# Fitting a minibinder to a RelE/ParE toxin

The surface to be covered combines a helix bearing arginines and a tryptophan, a loop of valines and histidines, and a strand where two arginines flank a tyrosine. It belongs to a bacterial RelE/ParE family toxin from a type II toxin-antitoxin system.

Target: MAYRVVVLPSAEADLEKLDAEIRRRVLRRLSWLGDNAAQVVHHQLANMPEDLAGLCRYRVGDYRIVYWIQHQLETMKVYRIQHRSEVYRRL

Starting 69-residue minibinder: DEEEIEKELFKMFLKLLAEVRAKLGEEKMAEAQDEYGDIFFEILESNSGEEARAKVEKLLEEAKKELLS

All structures and binding effects here come from computation, not experiment. Each candidate makes changes to the baseline, the best binder so far. Residues belong to the binder unless marked as the target's.

## 1. Leu17Phe and Asp34Ser

These changes fall in helices 1 and 2. The starting binder has no reliable pose, so its contacts are unknown. Introducing the pair leaves predicted affinity about level and the pose unresolved. Neither is kept.

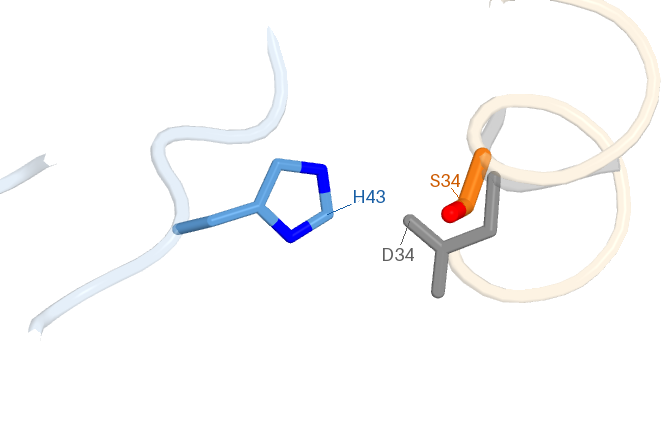
Asp34Ser near target His43, with the old binder laid onto the new pose (old side chain gray, new orange, target residues blue). These views use one predicted model apiece and draw its polar contacts as dashes; some don't hold up in repeat predictions, and the text doesn't count them.

## 2. Asp38Glu

An acid in helix 2, with no known partner, grows by one carbon. The result is predicted parity. Glu38 forms a salt bridge with target Arg59 and a hydrogen bond to the backbone of target Gly61, but the baseline stays.

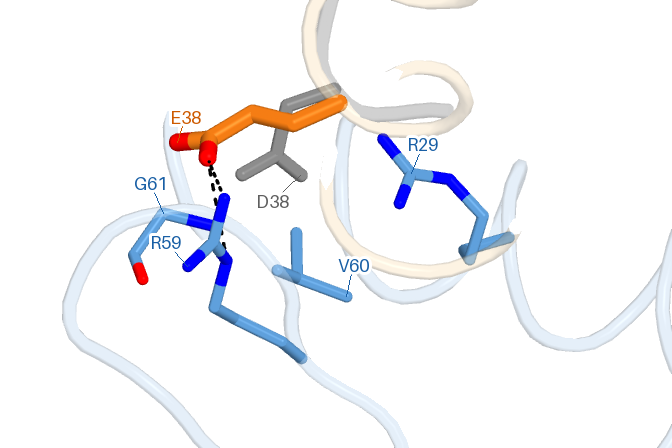
Asp38Glu with target Arg29, Arg59, Val60 and Gly61.

## 3. Met29Phe and Phe41Gln

Helix 2 gains one aromatic ring and loses another, at positions without established contacts. This yields a binder expected to grip less firmly than the baseline. It has no dependable pose to explain why.

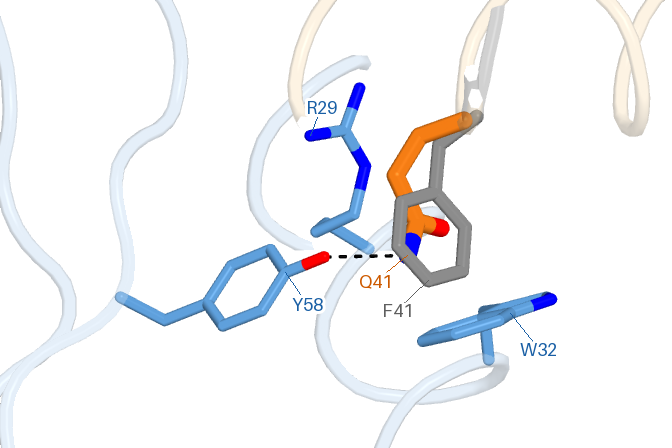
Phe41Gln near target Arg29, Trp32 and Tyr58, with the old binder laid onto the new pose.

## 4. Met29Trp and Glu35Met

Two helix 2 residues with unknown partners give way to a bulky ring and a nonpolar chain. In the model, this seems to hurt binding. The placement remains uncertain, as does the cause.

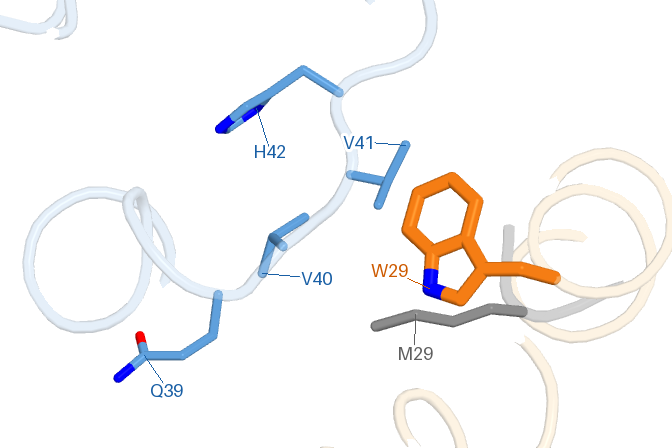
Met29Trp beside target Gln39, Val40, Val41 and His42.

## 5. Phe10Thr

In helix 1, a phenylalanine with no assignable contacts becomes a small, polar threonine. Introducing it raises predicted affinity sharply, making this the baseline.

Thr10 rests against target Trp32 and hydrogen-bonds to it. Threonine offers both a methyl and a hydroxyl, and probably fits where the larger ring crowds the tryptophan.

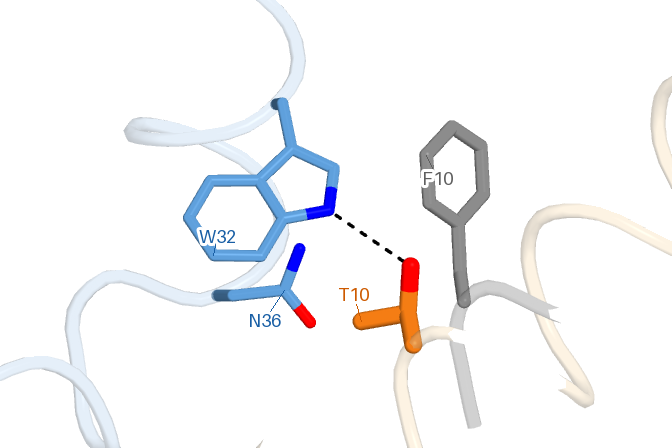
Phe10Thr with target Trp32 and Asn36.

## 6. Met29Gln and Leu59Met

Met29 lies against target Val41, while Leu59 in helix 3 has no lasting target contact. The pair brings a predicted affinity gain, and both carry forward.

Gln29 still meets target Val41. Elsewhere, Phe41 settles against target Arg28 and Glu45 pairs with target Arg24. The binder may sit slightly differently, though neither change can be credited alone.

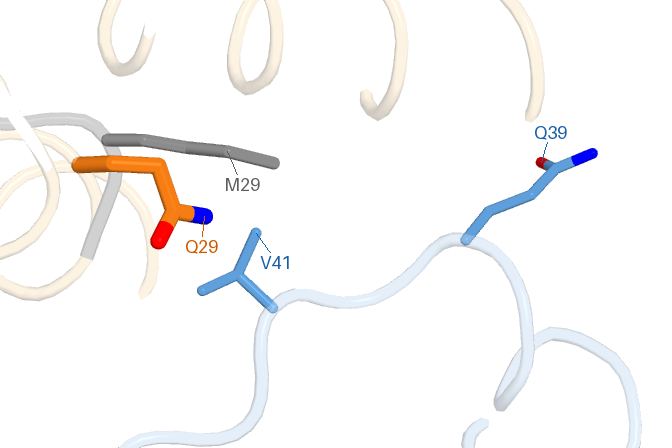
Met29Gln beside target Gln39 and Val41.

## 7. Glu35Gln

This change neutralizes Glu35, which only grazes target Arg59. The modelled grip is about as firm as before, so the baseline stands.

Gln35 makes no steady contact, and Phe13 and Leu14 lose their packing on target Trp32 and Gln39, respectively. The charge at 35 looks dispensable.

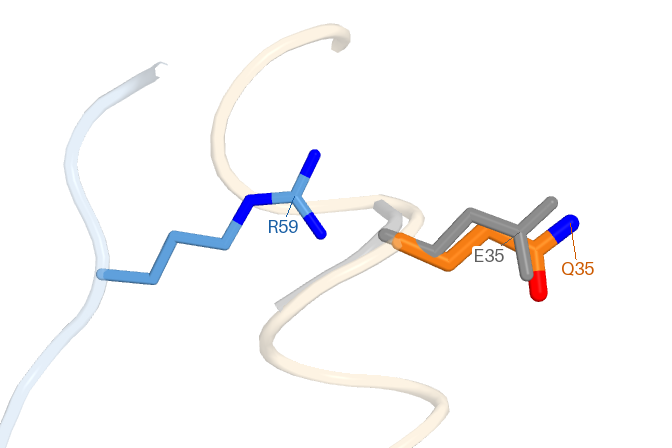
Glu35Gln near target Arg59.

## 8. Gln29Val

Gln29, touching target Val41, becomes a shorter, branched valine. The prediction suggests this helps binding, and Val29 joins the baseline.

Its partner is unchanged. A compact hydrocarbon plausibly suits the target's valine better than a flexible, polar amide does.

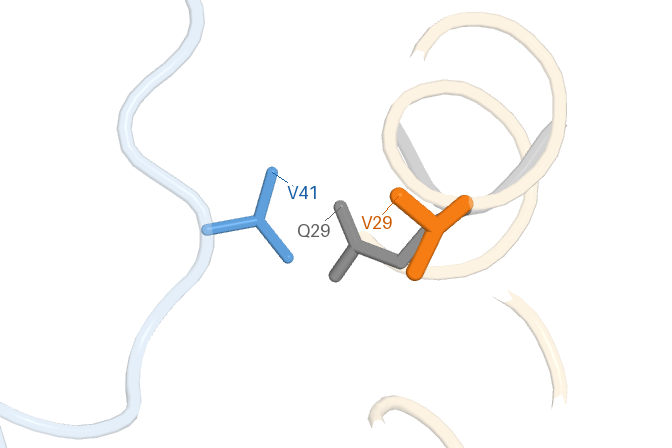
Gln29Val beside target Val41.

## 9. Leu44His

Leu44 in helix 2 just brushes target Arg28. Introducing histidine lowers predicted affinity steeply.

His44 finds no stable partner, and Glu45 loses a salt bridge to target Arg28. So large a penalty for so light a contact hints that leucine supports the binder's own packing or positions its neighbors.

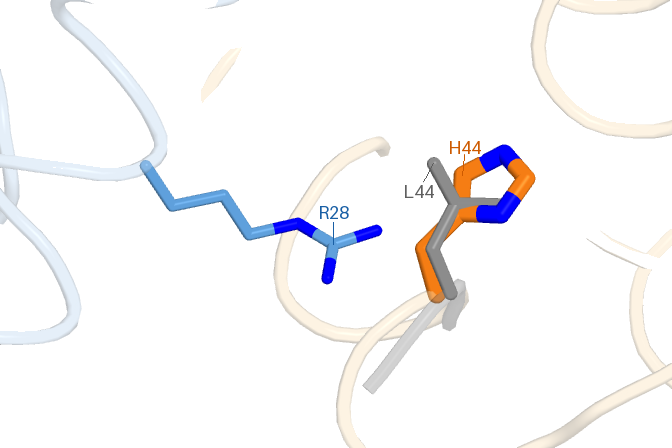
Leu44His near target Arg28.

## 10. Ala30Glu

Ala30 in helix 2 sits against target His43. Glutamate here gives predicted parity and is not adopted. It touches the same histidine, and its added length and charge apparently offer little in this setting.

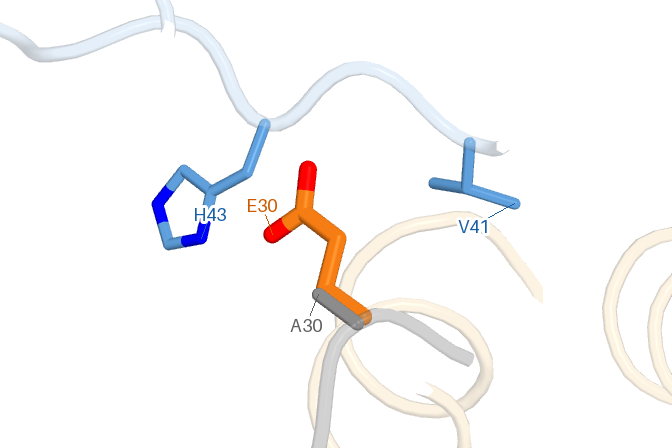
Ala30Glu with target Val41 and His43.

## 11. Leu14Phe and Ala30Glu

Leu14 in helix 1 nestles among target Trp32, Asn36, Gln39 and Val40, while Ala30 meets target His43. Changing both yields a binder predicted to hold about as firmly, so the baseline remains.

Phe14 keeps those neighbors and Glu30 hydrogen-bonds to the histidine. Phe40 reaches target Trp32, but Glu45 loses its bridge to target Arg28. Gains and losses may cancel.

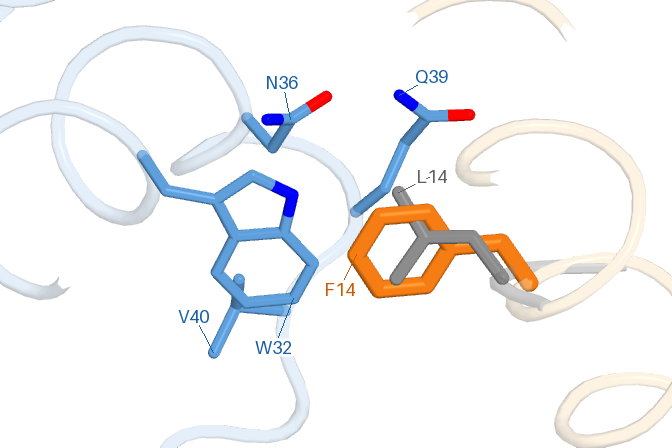
Leu14Phe among target Trp32, Asn36, Gln39 and Val40.

## 12. Ala30Glu and Glu61Lys

The change beside target His43 now accompanies a charge reversal at Glu61, off the interface in helix 3. The pair seems binding-neutral in the model and is set aside. Glu30 retains the histidine contact, and Lys61 finds no steady partner, which probably explains the indifference.

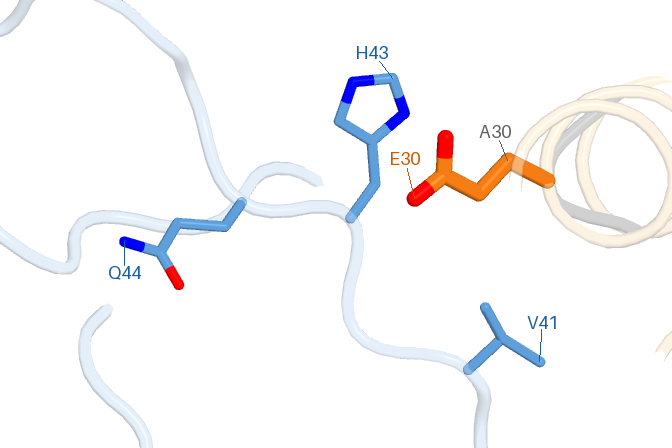
Ala30Glu with target Val41, His43 and Gln44.

## 13. Leu14Phe and Gln33Ser

Leu14 occupies the patch beside target Trp32. Gln33 in helix 2 touches target Val41 and Tyr58 and hydrogen-bonds to that valine's backbone. Introducing both changes lowers predicted affinity.

Phe14 keeps leucine's partners, but Ser33 retains only the packing against target Val41. Phe13, Ala30 and Asp38 lose contacts with target Trp32, His43 and Arg29, respectively. A new salt bridge from Glu45 to target Arg29 apparently cannot compensate.

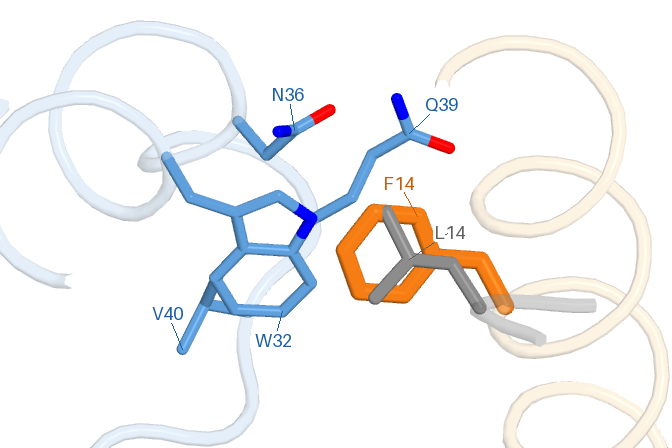
Leu14Phe with target Trp32, Asn36, Gln39 and Val40.

## 14. Glu6Pro and Asp38Ser

Glu6 in helix 1 pairs with target Arg28. Asp38 bridges target Arg29 and Arg59 and hydrogen-bonds to the target's Gly61 backbone. Replacing both gives a predicted affinity loss.

Pro6 has no lasting contact, and Ser38 offers only a hydrogen bond to target Arg59. Removing acids opposite arginines is a likely cause, though proline may also disturb the helix.

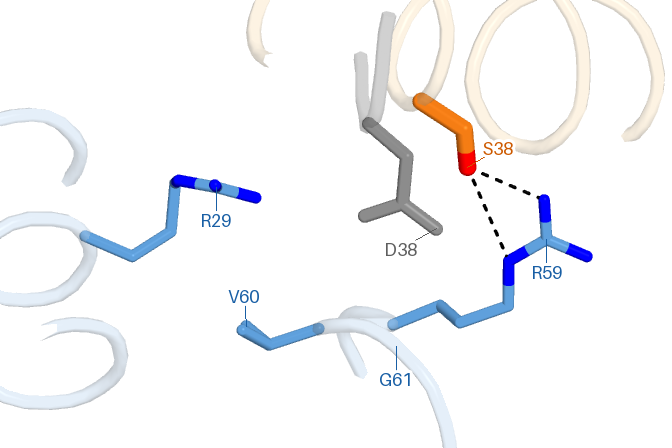
Asp38Ser with target Arg29, Arg59, Val60 and Gly61.

## 15. Phe41Tyr

Phe41 lies against target Arg29 and Trp32. Adding a hydroxyl yields a binder expected to grip far less firmly.

Tyr41 keeps both partners and Phe40 gains target Trp32, while Glu6 loses its bridge to target Arg28. These shifts hardly explain the size of the drop. Perhaps the hydroxyl is buried without a hydrogen-bond partner.

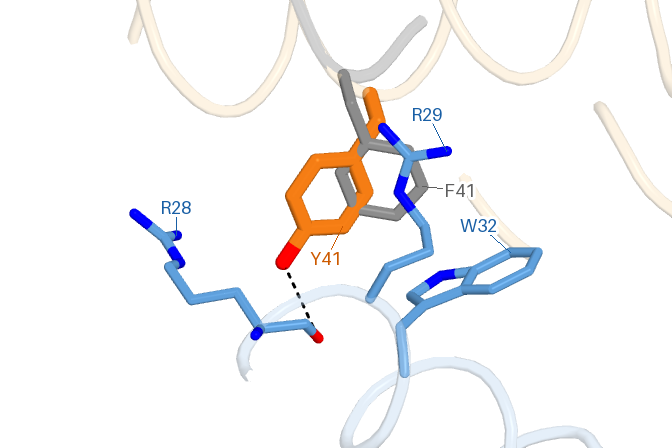
Phe41Tyr with target Arg28, Arg29 and Trp32.

## 16. Ala30Glu and Gln33Ser

Ala30 touches target His43, and Gln33, one helical turn along, engages target Val41 and Tyr58. Changing them together seems to help computed binding, and both enter the baseline.

Glu30 stays against target His43 and Ser33 against target Val41, without the backbone hydrogen bond. Leu17 now reaches target Val41, Phe41 meets target Tyr58, and Glu45 pairs with target Arg29. Meanwhile Phe13 releases target Trp32, and Asp38 loses target Arg29 and Gly61.

Serine may let the helices settle differently against the loop. Since Ala30Glu alone is neutral and Gln33Ser fares worse alongside Leu14Phe, the benefit appears to depend on the combination.

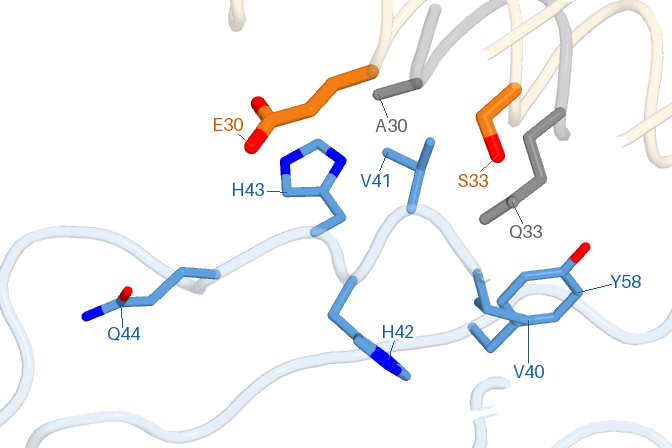
Gln33Ser and Ala30Glu beside target Val40 through Gln44 and Tyr58.

## 17. Arg21Ala and Ser33Gln

Arg21 in helix 1 skims target Val40 and Val41, and Ser33 touches the latter. Introducing these changes lowers predicted affinity greatly, so neither is kept.

Gln33 recovers its backbone hydrogen bond and its contact with target Tyr58. Glu30 and Asp38 gain bridges to target Arg57 and Arg29, respectively. However, Leu14, Leu17 and Phe41 lose their respective packing on target Gln39, Val41 and Tyr58. That packing may outweigh the polar gains, and Arg21 may matter more than its light touch suggests.

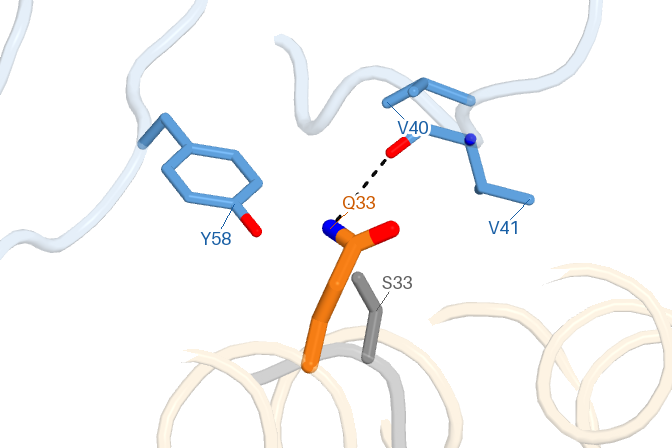
Ser33Gln with target Val40, Val41 and Tyr58.

## What this target wants

Candidate 16 is the best overall, with far better predicted binding than the start and a confidently modelled interface. It carries Phe10Thr, Met29Val, Ala30Glu, Gln33Ser and Leu59Met.

Final sequence: DEEEIEKELTKMFLKLLAEVRAKLGEEKVEEASDEYGDIFFEILESNSGEEARAKVEKMLEEAKKELLS

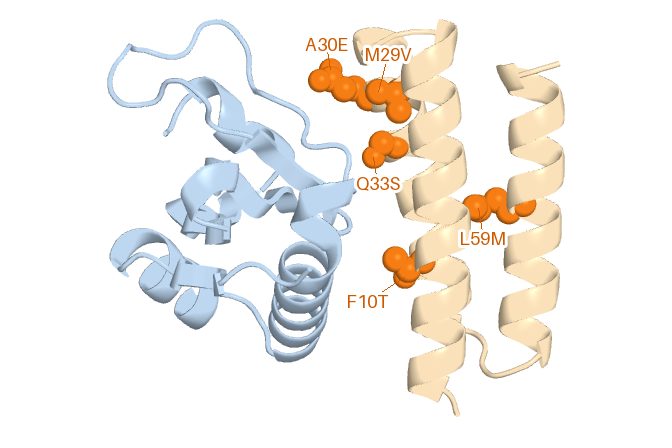
The final complex, with the target pale blue, the binder pale orange and side chains that differ from the start as orange spheres.

The predictions favor close packing around two target residues. Around target Trp32, they favor a small hydrogen-bonding threonine at 10, with nonpolar Leu14, Phe40 and Phe41. Around target Val41, they favor Leu17, compact Val29 and small Ser33, the last in company with Glu30 against target His43.

Acids complete the modelled interface: Glu6 pairs with target Arg28, Asp34 with target Arg57 and Arg59, Asp38 with target Arg59, and Glu45 with target Arg25 and Arg29.

The predictions disfavor phenylalanine at 10, tyrosine at 41 and histidine at 44, along with the pairs Glu6Pro/Asp38Ser, Leu14Phe/Gln33Ser and Arg21Ala/Ser33Gln. They also suggest that extra salt bridges are a poor trade for lost packing.